# Designing a nanobody against an Ltp-like HTH domain protein

The target is the putative host cell surface-exposed lipoprotein Ltp-like HTH region domain-containing protein from Actinomycetes.

Target sequence: MGRPPPGDVHTLLDDIGAEESEADKVPIEWQNALTKADRYANRQHMSQARLYRQLTSDVGEGFTEEAAQYAIENVNADWNANALVKARNYQERQAMSVDRIYRQLTSEHGEGFTPEQAQYAIDNL

Starting nanobody, numbered sequentially: DVQLQASGGGSVQAGGSLRLSCVASQNVISKRIAGWYRQVPGSQRERVALIVGDGTIYAGSVEGRFTISRDNAKNSIYLQMNNLKPEDSAVYYCRALAGRSYWGQGTQVTVSS

Predicted complex (target, then binder):
């Protein structure tokens, strides 16, 4: 009851379809991950590490790690600016010292920014 | 055709250190999400440490003890594991996400009390 694989069928040189194959067709899961990444990065000012966790977590968005990779690689965000927004919020909202702001910005359970990004934020308060 | 070669595993007593290395045969690590996972027999593979963009992610159980790093010129990532505990015993696998997942073959880490 087997049918031969499609590879046995002779095909004419295609005209248009071949040029539009993989480059234009990002899976919808990956597109949706990018849409969410834009919101998390640019409206909530997340770090890259926290964004990746949010996108892949079962209690968060639940995207595949491949979709999250695509989203992180393609989102248009300024991670230094995000760290600065968070730093200013901690200073103004919670009256935190600069030393505590730095620790909150770099903590894995806090904001998850890199030391360089956190230092940028401190330097520009 | 792309191969990830993980090495550096071994046996140590609790409190010891090990440094794992993962070398890619092609450029699938530079500027990519890459890192380390581990698996104990009978359990699912768990994420241990990743490089994500400019930053890193660590599992809570290894935070402060493990450090991931990358050498783009050598197509390599590393995992420095300090203050090892018996619960760190597992097969450690490296992974690179470069359009698809590439996995290393794993290296065994065994920590005795």
């Amino acid at each position: 009851m087997g049918r031969p694989p499609p590879g046995d069928v002779h095909t004419l040189l295609d005209d248009i379809g071949a040029e539009e194959s993989e480059a234009d067709k990002v899976p919808i899961e990956w597109q949706n991950a990018l849409t969410k990444a834009d919101r998390y990065a640019n409206r909530q000012h997340m770090s890259q590490a926290r964004l990746y966790r949010q996108l892949t977590s079962d209690v968060g968005e639940g995207f595949t790690e491949e979709a999250a990779q695509y989203a992180i690689e393609n989102v248009n965000a300024d991670w230094n600016a995000n760290a600065l927004v968070k730093a200013r919020n901690y200073q103004e909202r919670q009256a935190m010292s600069v030393d505590r702001i730095y620790r909150q910005l770099t903590s894995e359970h806090g904001e998850g920014f890199t030391p360089e990004q956190a230092q940028y934020a401190i330097d520009n308060l | 055709d792309v191969q990830l070669q993980a090495s550096g595993g071994g046996s140590v007593q609790a409190g010891g250190s090990l440094r794992l290395s993962c070398v890619a045969s092609q450029n699938v690590i530079s500027k990519r999400i890459a890192g380390w996972y581990r698996q104990v027999p009978g359990s699912q593979r768990e994420r241990v440490a990743l490089i994500v963009g400019d930053g890193t992610i660590y599992a809570g159980s290894v935070e402060g003890r493990f450090t991931i790093s990358r050498d783009n010129a050598k197509n390599s990532i590393y995992l420095q594991m300090n203050n090892l505990k018996p619960e760190d015993s597992a097969v450690y696998y490296c992974r690179a996400l470069a359009g698809r997942s590439y996995w290393g073959q794993g290296t065994q880490v065994t920590v005795s009390s």

Every structure and effect on binding here is a computational judgment drawn from a modelled interface, not a measurement.

## Candidate 1

Problem: Binder V52 rests against target Q48, Y52 and I72, while binder T56 grazes target A49 and E108. What do V52W and T56K do?

Solution: Predicted binding is greatly reduced, and no reliable pose emerges. Tryptophan may be too bulky, though either mutation could be responsible. The starting design remains the template.

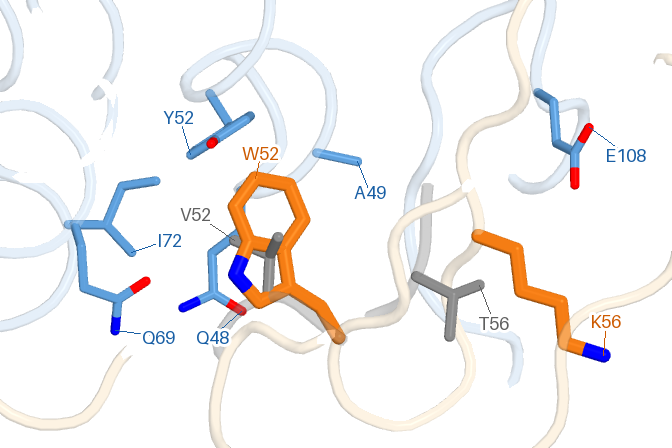
V52W and T56K near target Q48, Y52, I72 and E108, with old side chains gray, new ones orange and target residues blue. These views use one predicted model apiece and draw its polar contacts as dashes; the text counts only contacts that most of the models share.

## Candidate 2

Problem: Binder S101 hydrogen-bonds to target E66. How does S101T, which adds a methyl group, fare?

Solution: It is predicted to be strongly deleterious. The branched side chain may fit poorly, but there is no dependable pose to confirm this.

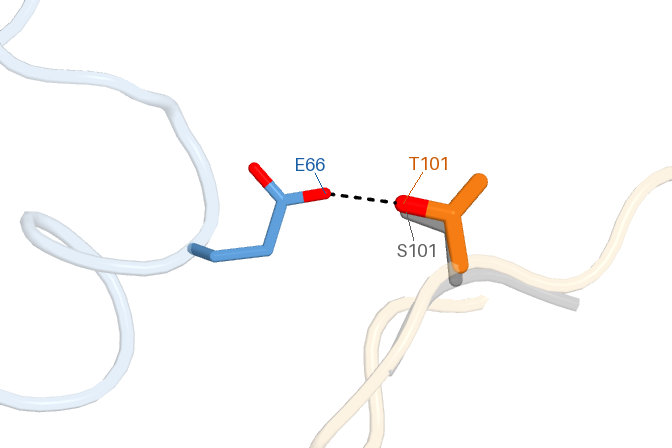
S101T beside target E66.

## Candidate 3

Problem: Binder D54 has a backbone hydrogen bond with target Q48, as binder Y58 does with target R53 and E108. What follows from D54E and Y58H?

Solution: Predicted binding is improved, and this becomes the template. Binder H58 and T56 gain hydrogen bonds to target E108, while E54 only brushes the target. Better polar pairing with E108 may explain the gain, though neither mutation is tested alone.

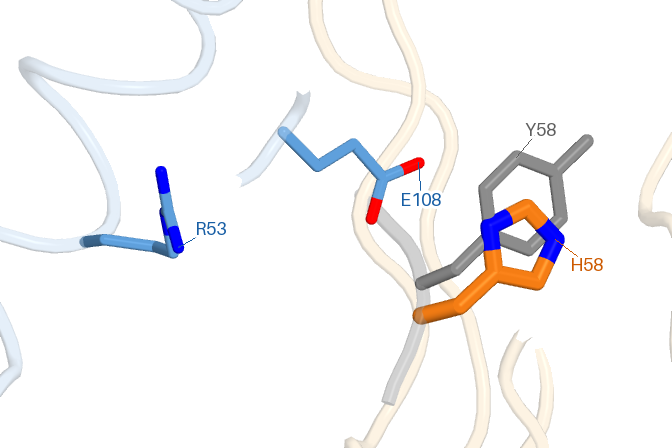
Y58H with target R53 and E108.

## Candidate 4

Problem: Binder I33 lies against target Y52 and Q69, and binder V52 against target Q48, A49 and Y52. What happens with I33L and V52L?

Solution: Predicted binding is essentially unchanged, so the template stays. Binder L33 keeps its partners, L52 loses target Y52, and the neighbouring binder loop gains backbone hydrogen bonds to target Q48. Gains and losses may cancel.

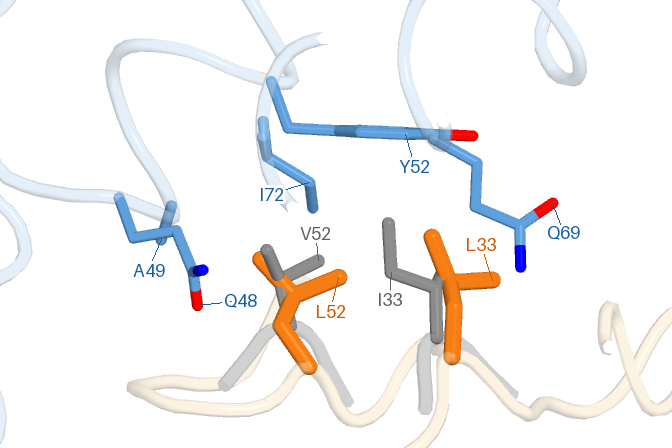
I33L and V52L among target Q48, A49, Y52 and Q69.

## Candidate 5

Problem: Binder G53 makes faint contact with target Q48. What does G53S bring?

Solution: The predicted effect is negative. The serine hydrogen-bonds to Q48, and binder E54 also engages it, so the contacts do not explain the decline.

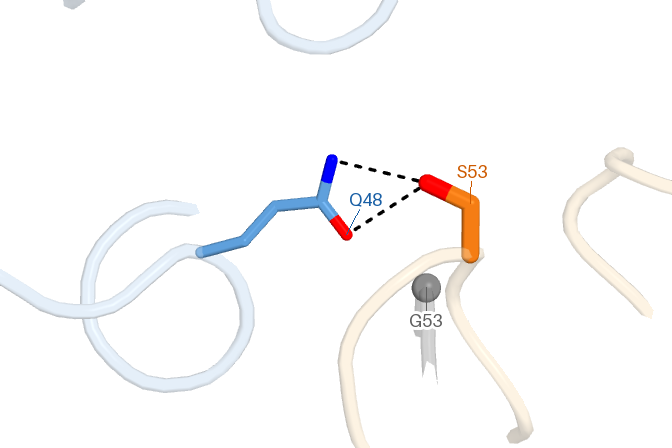
G53S next to target Q48.

## Candidate 6

Problem: Binder I33 contacts target Y52 and Q69, and binder G99 skims target W30 and Q69. How do I33W and G99S compare with the template?

Solution: This candidate is predicted to bind far more weakly. The tryptophan adds contact with target I72, but the serine finds no stable partner, and binder R95 stops packing against target E65. The large ring may shift the interface, although G99S could also contribute.

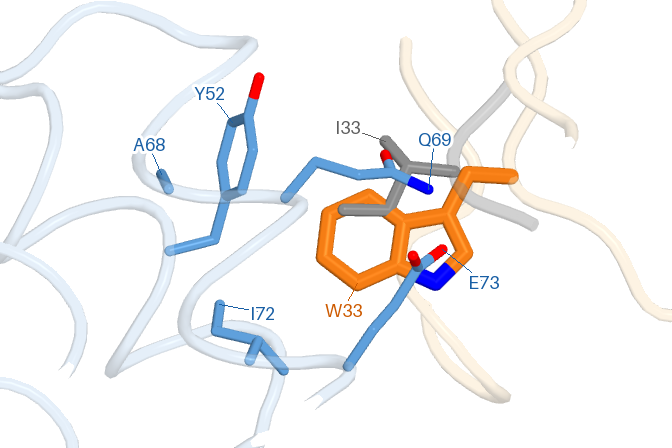
I33W near target Y52, Q69 and I72.

## Candidate 7

Problem: Binder V52 sits against target Q48, A49 and Y52. What does V52L do alone?

Solution: It is predicted to be beneficial and joins the template. Leucine keeps those partners, while binder E54 settles against target Q48 and W79. The longer side chain may seat this loop better, a benefit that I33L apparently offsets in candidate 4.

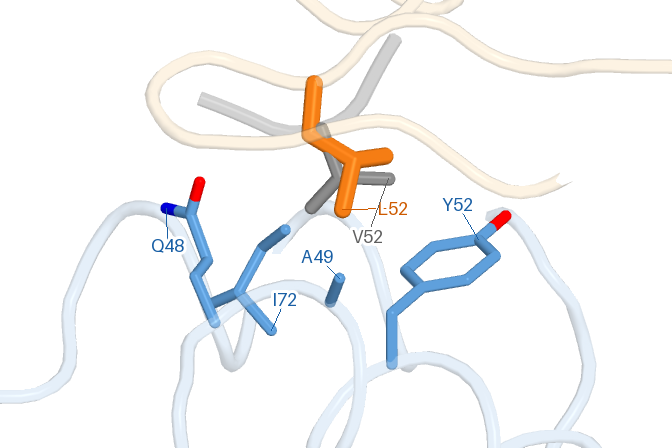
V52L with target Q48, A49 and Y52.

## Candidate 8

Problem: Binder I33 touches target Y52, Q69 and I72, and binder L97 touches target E65, E66 and Q69. What comes of I33R and L97T?

Solution: The pair is predicted to be very harmful, leaving no trustworthy pose. Adding a charge at one packing position and shortening another plausibly disrupts nonpolar contact.

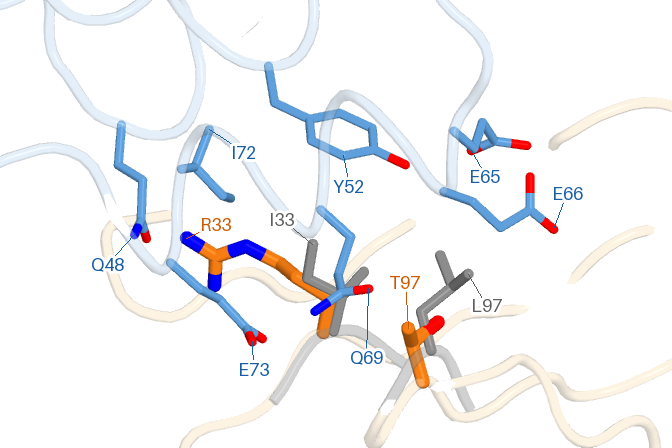
I33R and L97T overlaid on the template pose, near target Y52, E65, E66 and Q69.

## Candidate 9

Problem: Binder L52 meets target Q48, A49 and Y52, while binder G55 lightly contacts target Q48 and T114. What is the effect of L52V and G55P?

Solution: Predicted binding is sharply reduced. Proline presses against target Q48, A49 and T114, but binder E54 loses its hold on Q48. Reverting the leucine probably costs something, and proline may also distort the loop.

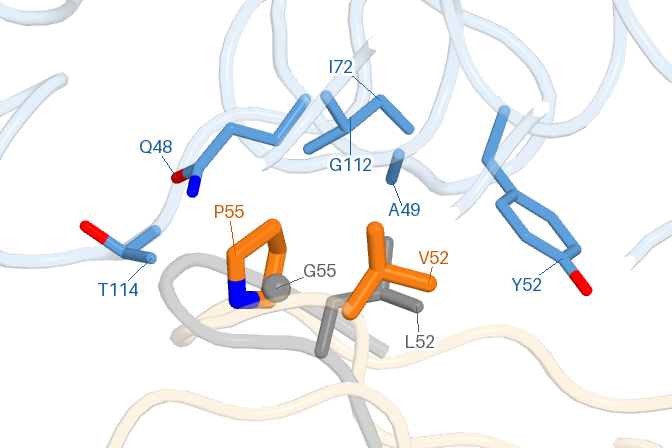
L52V and G55P near target Q48, A49, Y52 and T114.

## Candidate 10

Problem: Binder K31 just reaches target E73, and binder I57 nestles against target A49, Y52 and R53. How do K31E and I57F fare?

Solution: The predicted effect is strongly negative. Phenylalanine retains only target R53, and the glutamate has no lasting contact. The ring may not fit where isoleucine does, and the new acid may repel target E73.

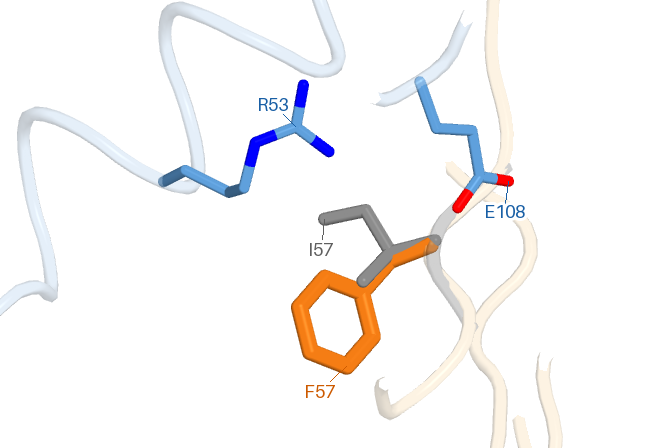
I57F with target R53 and E108, the old binder overlaid on the new pose.

## Candidate 11

Problem: Binder E54 engages target Q48, W79 and Q117, while binder T56 hydrogen-bonds to target E108. What do E54S and T56R do?

Solution: Much weaker binding is predicted, and the binder cannot be placed with confidence. Arginine could pair with E108 in principle, but it may lack room, or serine may give up useful packing.

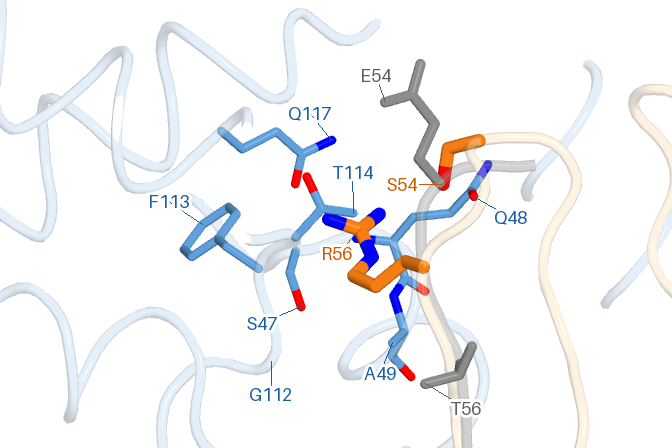
E54S and T56R overlaid on the template pose, near target Q48, T114 and Q117.

## Candidate 12

Problem: Binder G55 grazes target Q48 and T114, and binder S101 hydrogen-bonds to target E66. What follows from G55A and S101D?

Solution: Together they are predicted to be highly deleterious. The aspartate puts negative charge beside E66, and binder E54 loses contact with target Q48 and W79. Repulsion and a disturbed loop are both plausible causes.

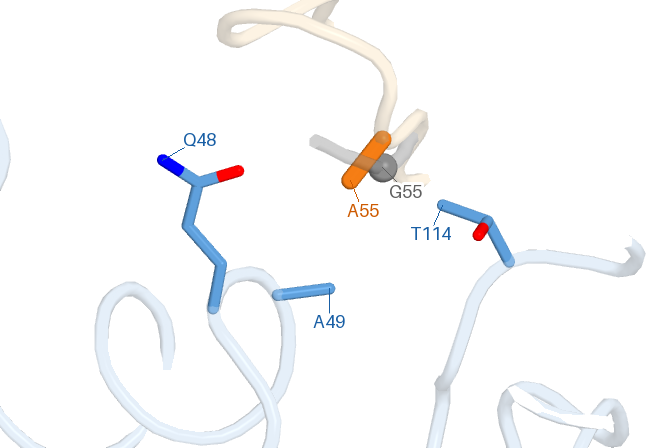
G55A near target Q48, A49 and T114.

## Candidate 13

Problem: Binder I33 lies against target Y52, Q69 and I72, and binder G53 now has a backbone hydrogen bond with target Q48. What happens with I33V and G53S?

Solution: This candidate is predicted to bind more tightly and becomes the template. Valine keeps target Y52 and Q69, serine hydrogen-bonds to Q48, and binder L97 gains a backbone hydrogen bond with Q69. Since G53S alone is unfavorable in candidate 5, either the smaller valine or the intervening V52L may make the difference.

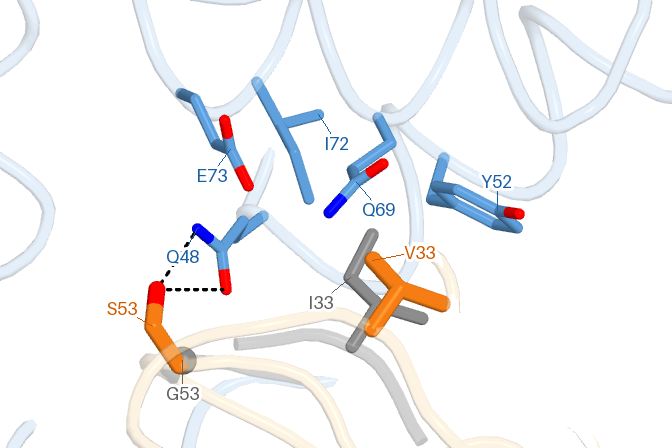
I33V and G53S with target Q48, Y52, Q69 and I72.

## Candidate 14

Problem: Binder R95 forms salt bridges with target E65 and E66. What does R95Y do?

Solution: Predicted binding is greatly reduced. Tyrosine leans on E65 but offers no positive charge, so the lost salt bridges are the likely cause.

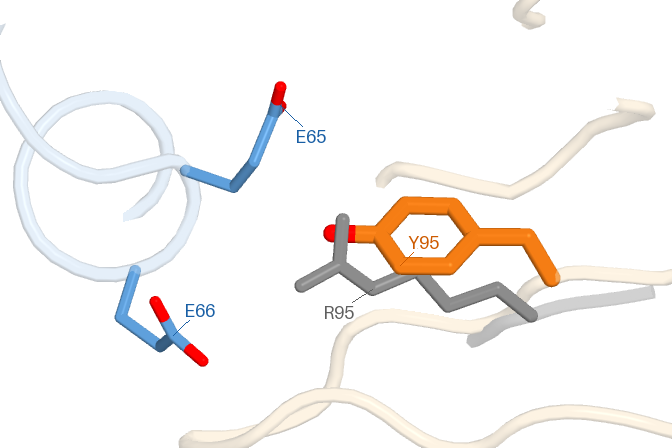
R95Y beside target E65 and E66.

## Candidate 15

Problem: Binder S53 hydrogen-bonds to target Q48. How does S53R fare?

Solution: It is predicted to be roughly neutral and is not carried forward. A backbone hydrogen bond now links this position to Q48, perhaps compensating for the lost hydroxyl.

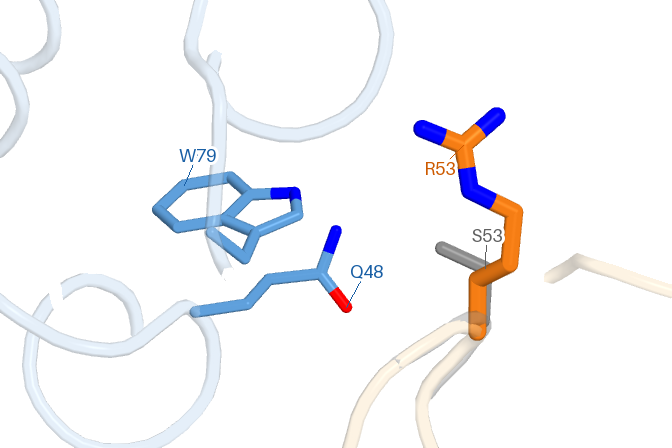
S53R near target Q48 and W79.

## Candidate 16

Problem: Binder L50 rests on target Y52, and binder E54 contacts target Q48, W79 and Q117. What comes of L50N and E54T?

Solution: The pair is predicted to be harmless, with no clear gain, so the template stays. Threonine reproduces the glutamate's contacts, suggesting that charge is unnecessary there. Asparagine scarcely reaches target Y52, but new packing between binder V33 and target I72 may compensate.

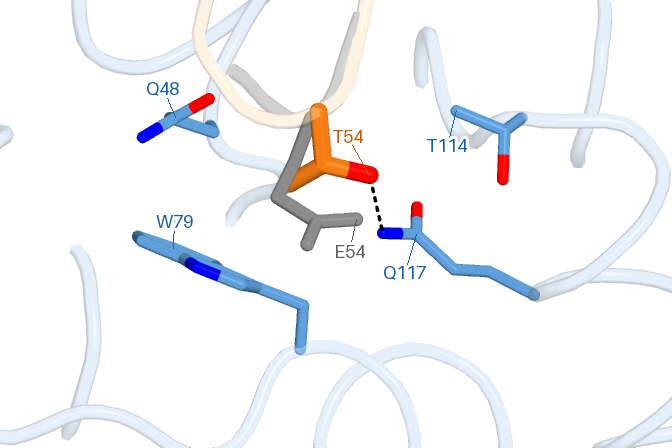
E54T among target Q48, W79, T114 and Q117.

## Candidate 17

Problem: Binder L50 touches target Y52, while binder R95 pairs with target E65 and E66. What is the effect of L50F and R95H?

Solution: The predicted effect is strongly negative. Phenylalanine maintains the Y52 contact, but the shorter, mostly uncharged histidine forms no salt bridge. Candidate 14 suggests that losing arginine is the main cause.

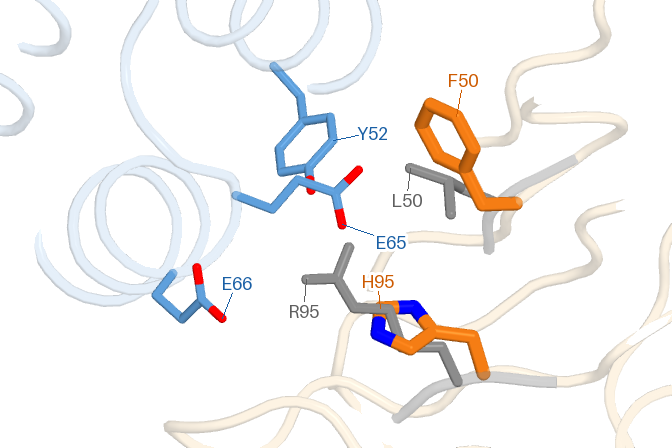
L50F and R95H with target Y52, E65 and E66.

## What this target wants from a binder

Candidate 13 is the best design, carrying I33V, V52L, G53S, D54E and Y58H. Its predicted binding is greatly improved over the start.

Final sequence: DVQLQASGGGSVQAGGSLRLSCVASQNVISKRVAGWYRQVPGSQRERVALILSEGTIHAGSVEGRFTISRDNAKNSIYLQMNNLKPEDSAVYYCRALAGRSYWGQGTQVTVSS

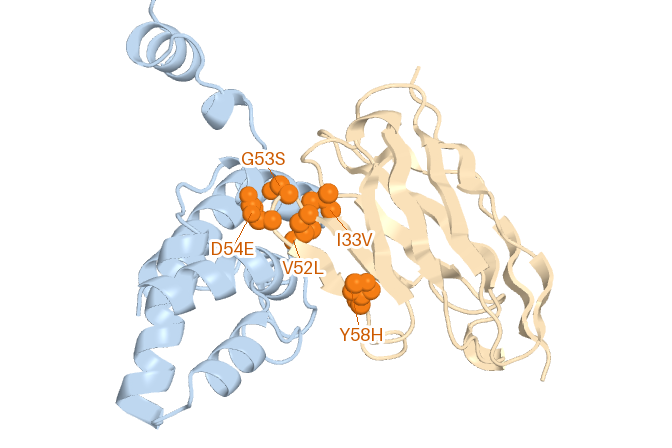
The final complex, with the target pale blue, the binder pale orange and side chains that differ from the start as orange spheres.

The predictions favor positive charge facing the target's acidic helical surface. Binder R95, pairing with target E65 and E66, has the clearest support. The unmutated binder residues R47 and R32 add salt bridges to target E65 and E73, respectively.

Around target Y52 and Q69, they favor moderately sized aliphatic side chains: binder V33, L52, I57 and L97. Nearby, polar residues suit the interface, with binder H58 and T56 facing target E108, and glutamate or threonine at binder position 54 meeting target Q48, W79 and Q117. Binder position 53 accepts serine or arginine in the final background.

The predictions argue against replacing binder R95 with tyrosine, or S101 even with threonine. Aromatic rings at binder positions 33, 52 and 57, and replacements for G55 or T56, also look risky, although that evidence comes only from paired mutations.